Tuning an antibody Fv against a Roseobacteraceae carrier domain-containing protein

Target sequence: MNETQVYTKLYDVFDEFFGLEQSEVVPELTADQVDGWDSLNHIRLMLKIQSEFGVKFSSGQISSLQNVGELANILVAKT

Starting Fv: VH: QVQLQESGAEVMKPGASVKISCKATGYSVSDRAMEWMKQRPGGGLEYIGEIRLRRGSIYYNEKFKGKATFTADTSSNTAYMQLSSLTSEDSAVYYCARWEKQEQYWGQGTTLTVSS VL: DIELTQSPATLSVTPGDSVSLSCRASQSVFIHFHWYQQKSHEPPRLLIKYADTRASGIPSRFSGSGSGTDFTLSINSVETEDFGMYFCGQNYGGSVTFGGGTKLEIK

Computed backbone of the complex, before any changes:
């Protein structure tokens, strides 16, 4: 998948989990900026993304993720 | 299909207030943000702000704080914008709009004329 | 605020000509950038979404390109129905601004 296709799918996931509008889902977006994006929901989010994109993340990728841009780069590489 | 129907044109005196409605069909007014825009004659578009019922939040562009007030009524599926203390600078076409599934839908526009 | 600067202000062309419209952002808006067409007495119509993707029902003669700060709308073989105003807009991070517009008119 290309970058635009990845972000388009991420818009639906971030809406479902956090109620974000598409305009808010940008590469610099971090968990600190999103109400409800705590440790538990981070794991649930990553599992949902694995299912939606048909990918697997390493535990290191899950724990070290800095922002949505890093997530999107991993998804482009794995799809 | 999303459709946004705005209220009819208004002619108002300076100092009055006006309430513009935007009725949504096809989708709930509570599911997505409802955006409001202003377009003056011969001018570009200005973003006034948005109401997000699902998040319980309202954003106003600083230029329109104290001028515009957003409300919504889920039972009638209608968003509202009230403009207060009208001046000739408020004469414009006002649009409601919303993003749905990566498409943006616009109301037909409400023309407001403020004249003494 | 993220300023969008459109150029040129006016394009005068004959039907069948191909044209490009430019929009520059004062800082990066990534792909949260859109093109709109507006004809007289009508609301804006979404033309190109996310920099390069045609909105539903938009003819293939319209295309968009760019990312970050420099964006281009291209119209291959302008048709008489294409004359009107064109605006760029951005909604990066919940910030919303529009360009001043480009008027496409018959020569």

The site on this carrier domain-containing protein spans a helical face bearing T4, Y7, T8, Y11, D12 and D15, and an acidic stretch from G19 to E28. Binder residues are marked heavy-chain or light-chain, and all others are the target's. Numbering is sequential along each chain. Every structure here, and every gain or loss in binding, is a computational estimate rather than a measurement.

1. In which direction do heavy-chain R32F and light-chain F30K and H32R shift affinity? The original arginine forms a salt bridge with D15, the phenylalanine lies against E3, Y7 and P27, and the histidine hydrogen-bonds to Y11 and the Q22 and V25 backbone. Sharply downward, by prediction. No reliable binding arrangement emerges, so no single substitution can be blamed.

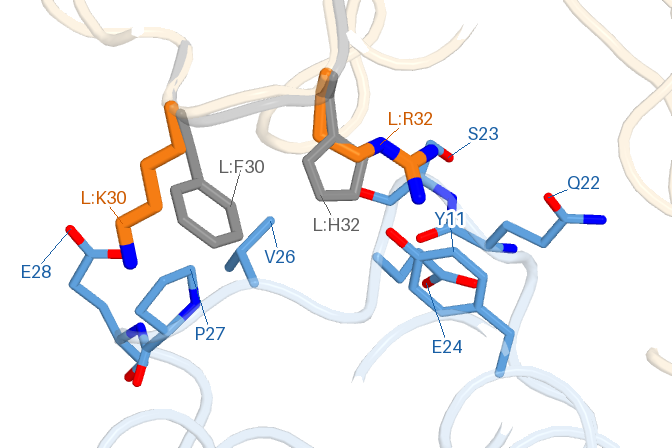
Light-chain H32R and F30K are laid onto the earlier pose near Y11, Q22 and P27, with old side chains gray, new ones orange and target residues blue. Dashes in these pictures mark polar contacts in a single prediction; the text goes by what most predictions agree on, which may be fewer bonds.

2. Would binding strengthen with heavy-chain Q102A and light-chain I31V and Y92S? The glutamine touches Y11, the isoleucine meets T4, and the tyrosine covers V26 and hydrogen-bonds to E28. No, it is predicted to weaken greatly. The pose is uncertain, though shrinking three contacting side chains may remove too much surface.

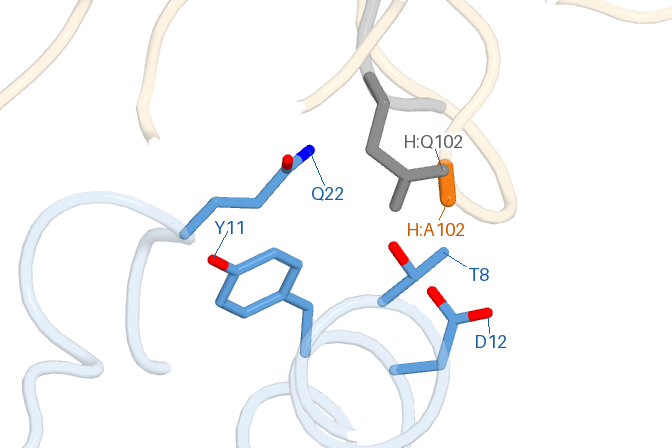
Heavy-chain Q102A is shown with T8, Y11, D12 and Q22.

3. Is binding preserved with heavy-chain R32E and light-chain Y50F and Y92P? The original residues engage, respectively, D15; Y11 and Q22; and V26 and E28. No, predicted binding is much reduced. No dependable complex results, but an acid facing D15 would plausibly be repelled.

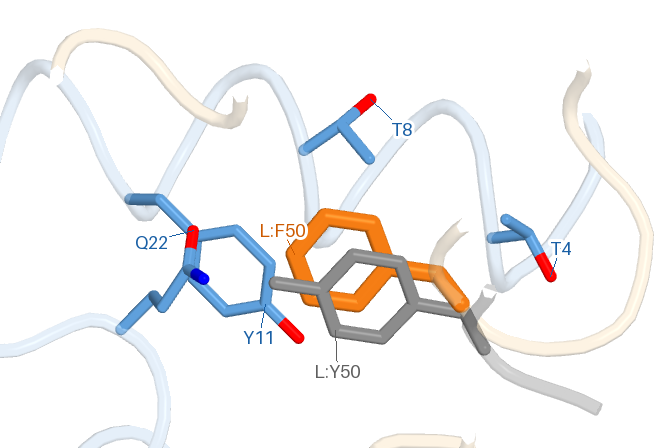
Light-chain Y50F is shown with T4, T8, Y11 and Q22.

4. True or false: heavy-chain R32K and R55P with light-chain I31V cost some binding? The arginines pair with D15 and E24, and the isoleucine rests on T4. True, modelled binding falls. Lysine keeps the D15 bridge, but proline gives up E24 and valine only grazes T4 and Y11. These losses may outweigh gains elsewhere, including a bridge from heavy-chain R52 to E21.

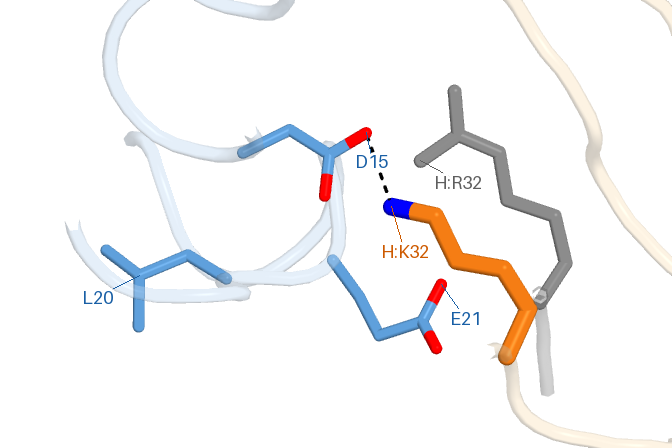
Heavy-chain R32K is shown with D15, L20 and E21.

5. Do heavy-chain R52Y and light-chain F30L and Y92T make a better or a worse binder? The arginine touches E21 and pairs with E24, while the two rings cover E3, Y7, V26 and P27. A far worse one, as computed. The Fv cannot be placed with confidence, leaving the cause open.

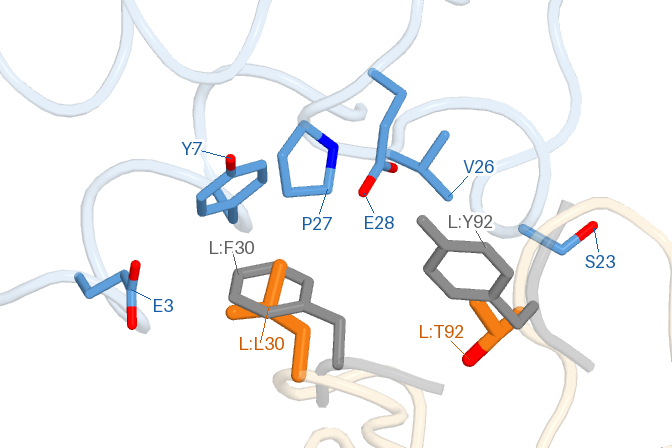
Light-chain F30L and Y92T are shown with Y7, V26, P27 and E28.

6. Where does a candidate with heavy-chain A33R and R55L and light-chain Y92K land against the running best? Alanine contacts E21, arginine pairs with E24, and tyrosine meets V26 and E28. Below it in predicted binding. The E21 contacts persist and lysine bridges to E28, apparently too little to offset losing the E24 bridge and some light-chain H32 contacts.

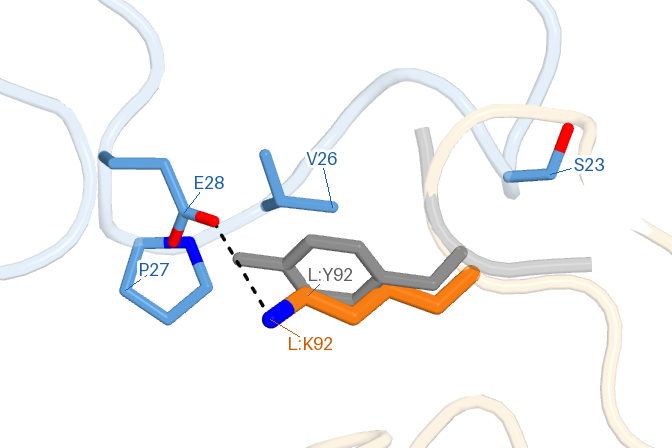
Light-chain Y92K is shown with S23, V26, P27 and E28.

7. Which way do heavy-chain S30T and G56N and light-chain H32L move affinity? Serine and glycine make no lasting contact, while histidine adds packing against S23 and V26 to its hydrogen bonds. Upward, by prediction, and this candidate replaces the start as the running best. Leucine rests on S23, the other new residues stay unengaged, and heavy-chain R54 gains a bond to the D15 backbone. The histidine's bonds seem dispensable, perhaps because burying a polar ring has its own cost.

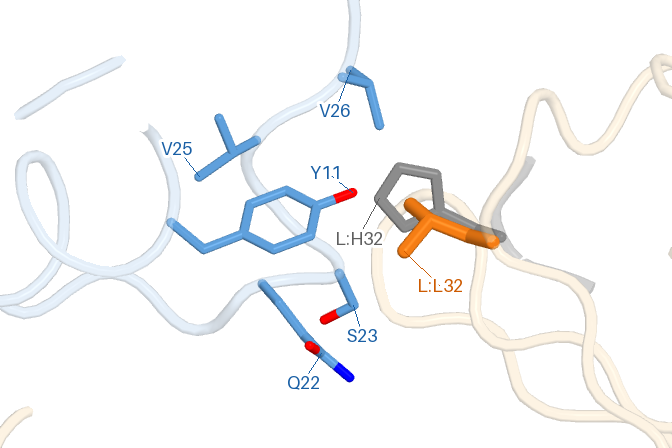
Light-chain H32L is shown with Y11, Q22, S23 and V26.

8. Would light-chain Y50D strengthen binding? This CDR-L2 tyrosine lies against T8, Y11 and Q22, hydrogen-bonding to the last. No, binding is expected to weaken greatly. Aspartate only brushes Y11 and Q22. It probably cannot fill the ring's space, and its charge is a poor match for an acidic target.

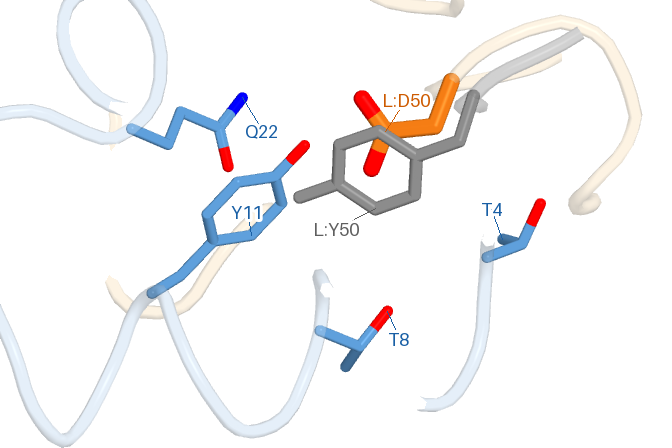
Light-chain Y50D is shown with T4, T8, Y11 and Q22.

9. Is binding preserved with heavy-chain D31N and light-chain Y50N and G94Q? The aspartate has no stable partner, the tyrosine covers T8, Y11 and Q22, and the glycine skims S23. No, computed binding drops steeply. Glutamine reaches E24, but light-chain N50 makes only faint contacts. Since asparagine is neutral, losing the ring may matter regardless of charge.

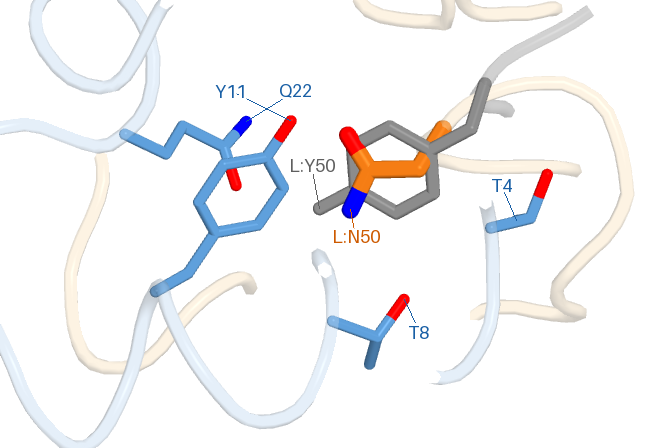
Light-chain Y50N is shown with T4, T8, Y11 and Q22.

10. True or false: heavy-chain R32Y and R54K with light-chain I31S cost binding? Both arginines pair with D15, and the isoleucine meets T4 and Y7. True, and the predicted loss is large. Lysine keeps its bridge, but tyrosine and serine disengage. Heavy-chain E50 also ends up near E21, possibly adding repulsion.

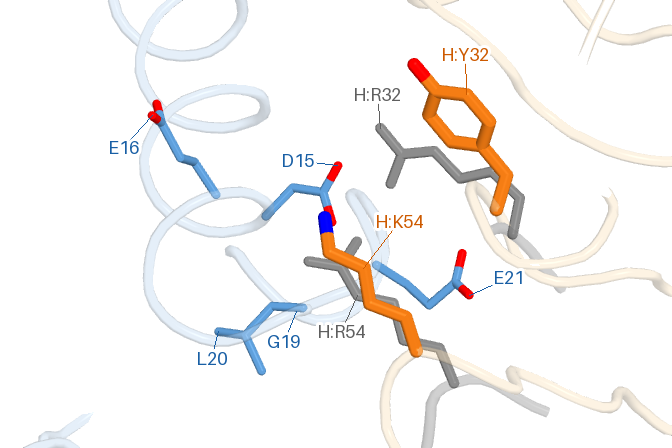
Heavy-chain R54K and R32Y are shown with D15, G19 and E21.

11. Is the binder better or worse with heavy-chain W99R and light-chain Y50P and Y92R? The tryptophan sits against Q22, the first tyrosine against T8, Y11 and Q22, and the second against V26 and E28. Much worse, as modelled. Light-chain R92 bridges to E28, proline meets T4, and heavy-chain R99 hardly reaches E21. Positive charge seems a poor replacement for aromatic packing.

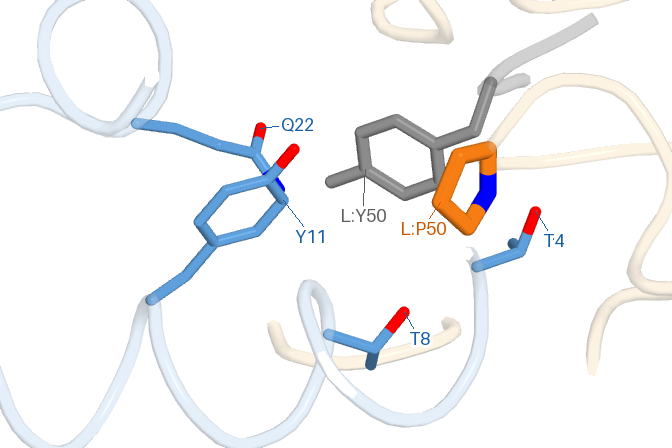
Light-chain Y50P is shown with T4, T8, Y11 and Q22.

12. Where do light-chain D52T, Y92V and G94K leave a candidate relative to the running best? Aspartate and glycine graze T4 and S23, while tyrosine holds V26 and E28. Far below it, by prediction. None of the new residues keeps a stable contact, and light-chain N91 leaves S23. Losing the tyrosine is a likely contributor.

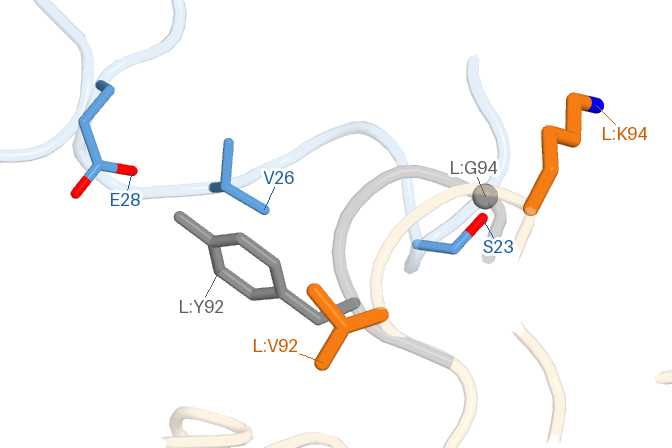
Light-chain Y92V and G94K are shown with S23, V26 and E28.

13. In which direction do heavy-chain A33Y and light-chain D52W and G93V shift affinity? Alanine and glycine bond through their backbones to E21 and S23, and aspartate skims T4. Predicted affinity falls steeply. Tyrosine still touches E21, but both backbone bonds vanish, suggesting that bulkier residues prevent close approach.

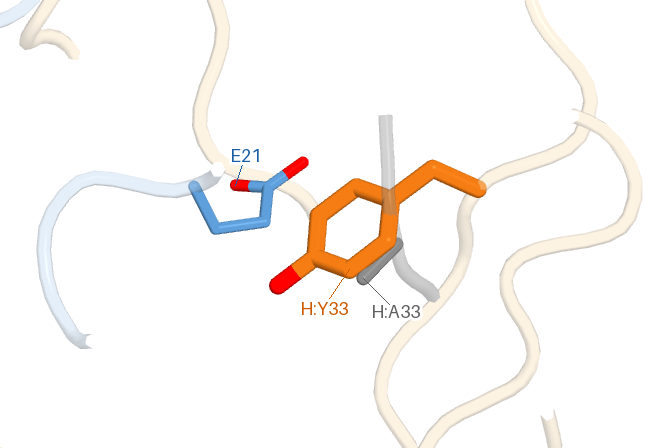
Heavy-chain A33Y is shown with E21.

14. Would binding get stronger with heavy-chain R55T and light-chain T53N and G93I? Arginine pairs with E24, threonine brushes T4, and glycine bonds to the S23 backbone. No, it is computed to be far weaker. Asparagine still brushes T4, but the other two links disappear, as does the hold of heavy-chain R54 on D15. Lost charge pairing and crowding near S23 may both contribute.

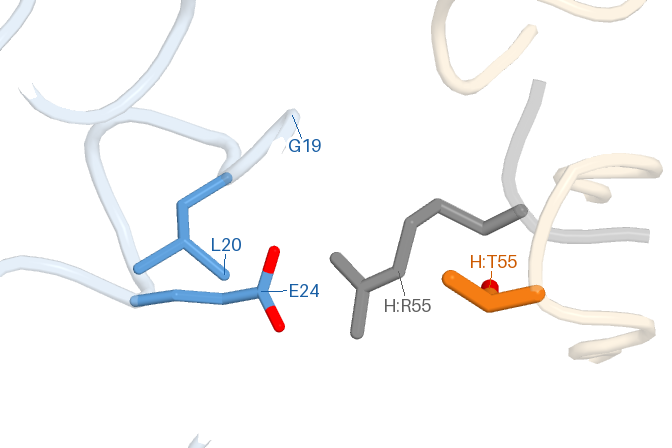
Heavy-chain R55T is shown with G19, L20 and E24.

15. Is binding preserved with heavy-chain Q102H? This CDR-H3 glutamine hydrogen-bonds to D12 in the running best. Preserved and improved, by prediction, so the substitution is carried forward. Histidine keeps that bond and settles against T8, Y11 and D12. Its flat, polar ring probably covers the helix better, even though light-chain Y50 loses its T8 contact and Q22 hydrogen bond.

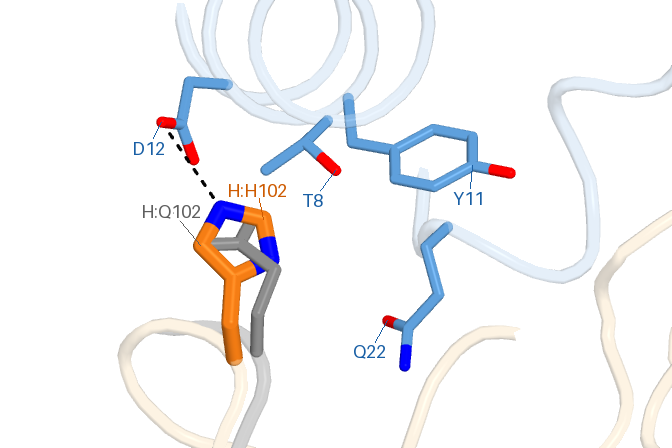
Heavy-chain Q102H is shown with T8, Y11, D12 and Q22.

16. True or false: heavy-chain R52N with light-chain F30S and I31V costs binding? The arginine now pairs with D15 and E21 and bonds to G19, the phenylalanine covers E3, Y7 and P27, and the isoleucine meets T4. False; predicted binding rises, and all three join the running best. Asparagine hydrogen-bonds to E21, serine keeps P27, and valine spans E3, T4 and Y7. The same valine appears in unsuccessful candidates 2 and 4, so context seems important: the smaller serine may give it room.

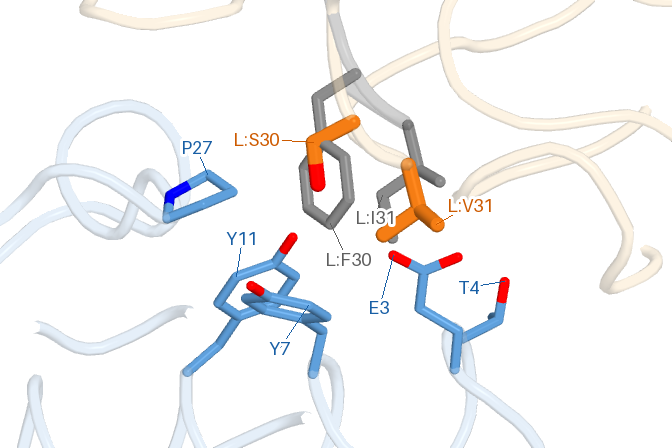
Light-chain I31V and F30S are shown with E3, T4, Y7 and P27.

17. Do heavy-chain W99D and light-chain S30Y and N91Q make a better or a worse binder? The current residues rest against Q22, P27 and S23, respectively. A much worse one, by prediction. Without a trustworthy pose, contacts cannot explain it, though trading tryptophan for an acid may be costly on this surface.

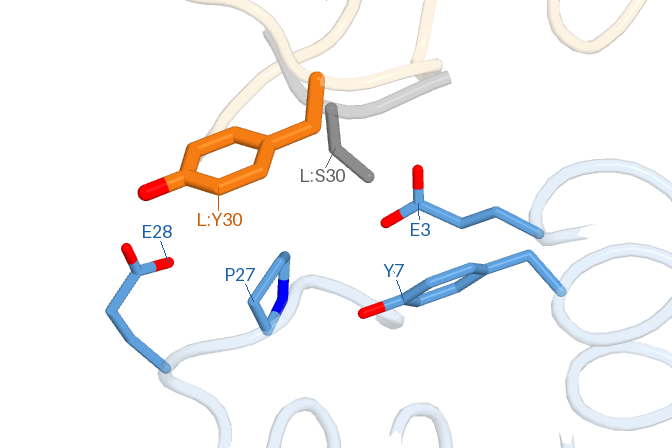
Light-chain S30Y is shown with E3, Y7, P27 and E28.

The overall best is candidate 16, predicted to bind far better than the start, with a confidently modelled interface. It carries heavy-chain S30T, R52N, G56N and Q102H, and light-chain F30S, I31V and H32L.

Final Fv: VH: QVQLQESGAEVMKPGASVKISCKATGYSVTDRAMEWMKQRPGGGLEYIGEINLRRNSIYYNEKFKGKATFTADTSSNTAYMQLSSLTSEDSAVYYCARWEKHEQYWGQGTTLTVSS VL: DIELTQSPATLSVTPGDSVSLSCRASQSVSVLFHWYQQKSHEPPRLLIKYADTRASGIPSRFSGSGSGTDFTLSINSVETEDFGMYFCGQNYGGSVTFGGGTKLEIK

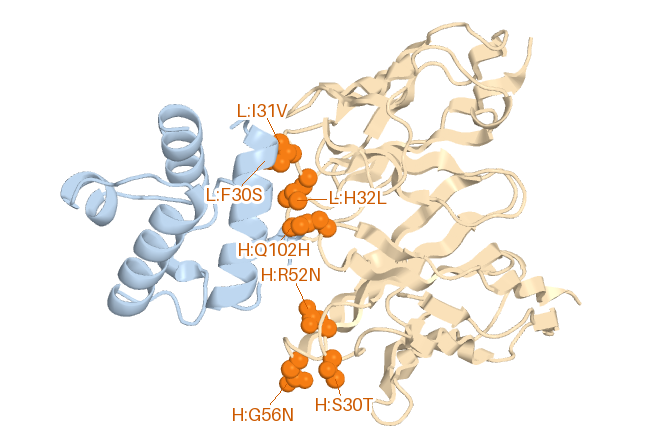
The final complex shows the target in pale blue, the binder in pale orange, and side chains that differ from the start as orange spheres.

What does this target want from a binder? The predictions favor positive charge facing D15, E21 and E24, supplied by heavy-chain R32, R54 and R55, while neutral heavy-chain N52 suffices beside them. Around Y11 and Q22 they favor rings: light-chain Y50 and heavy-chain H102, each supported by a single substitution, and probably heavy-chain W99.

Combined substitutions, which are weaker evidence, point to light-chain Y92 over V26 and E28, and to aliphatic light-chain V31 and L32 beside a small residue at light-chain position 30. They also favor keeping heavy-chain A33 and light-chain G93 small, where the backbone makes the bonds. The predictions discourage adding acids at the interface, crowding those backbone contacts, and giving up the central rings, even in exchange for a salt bridge.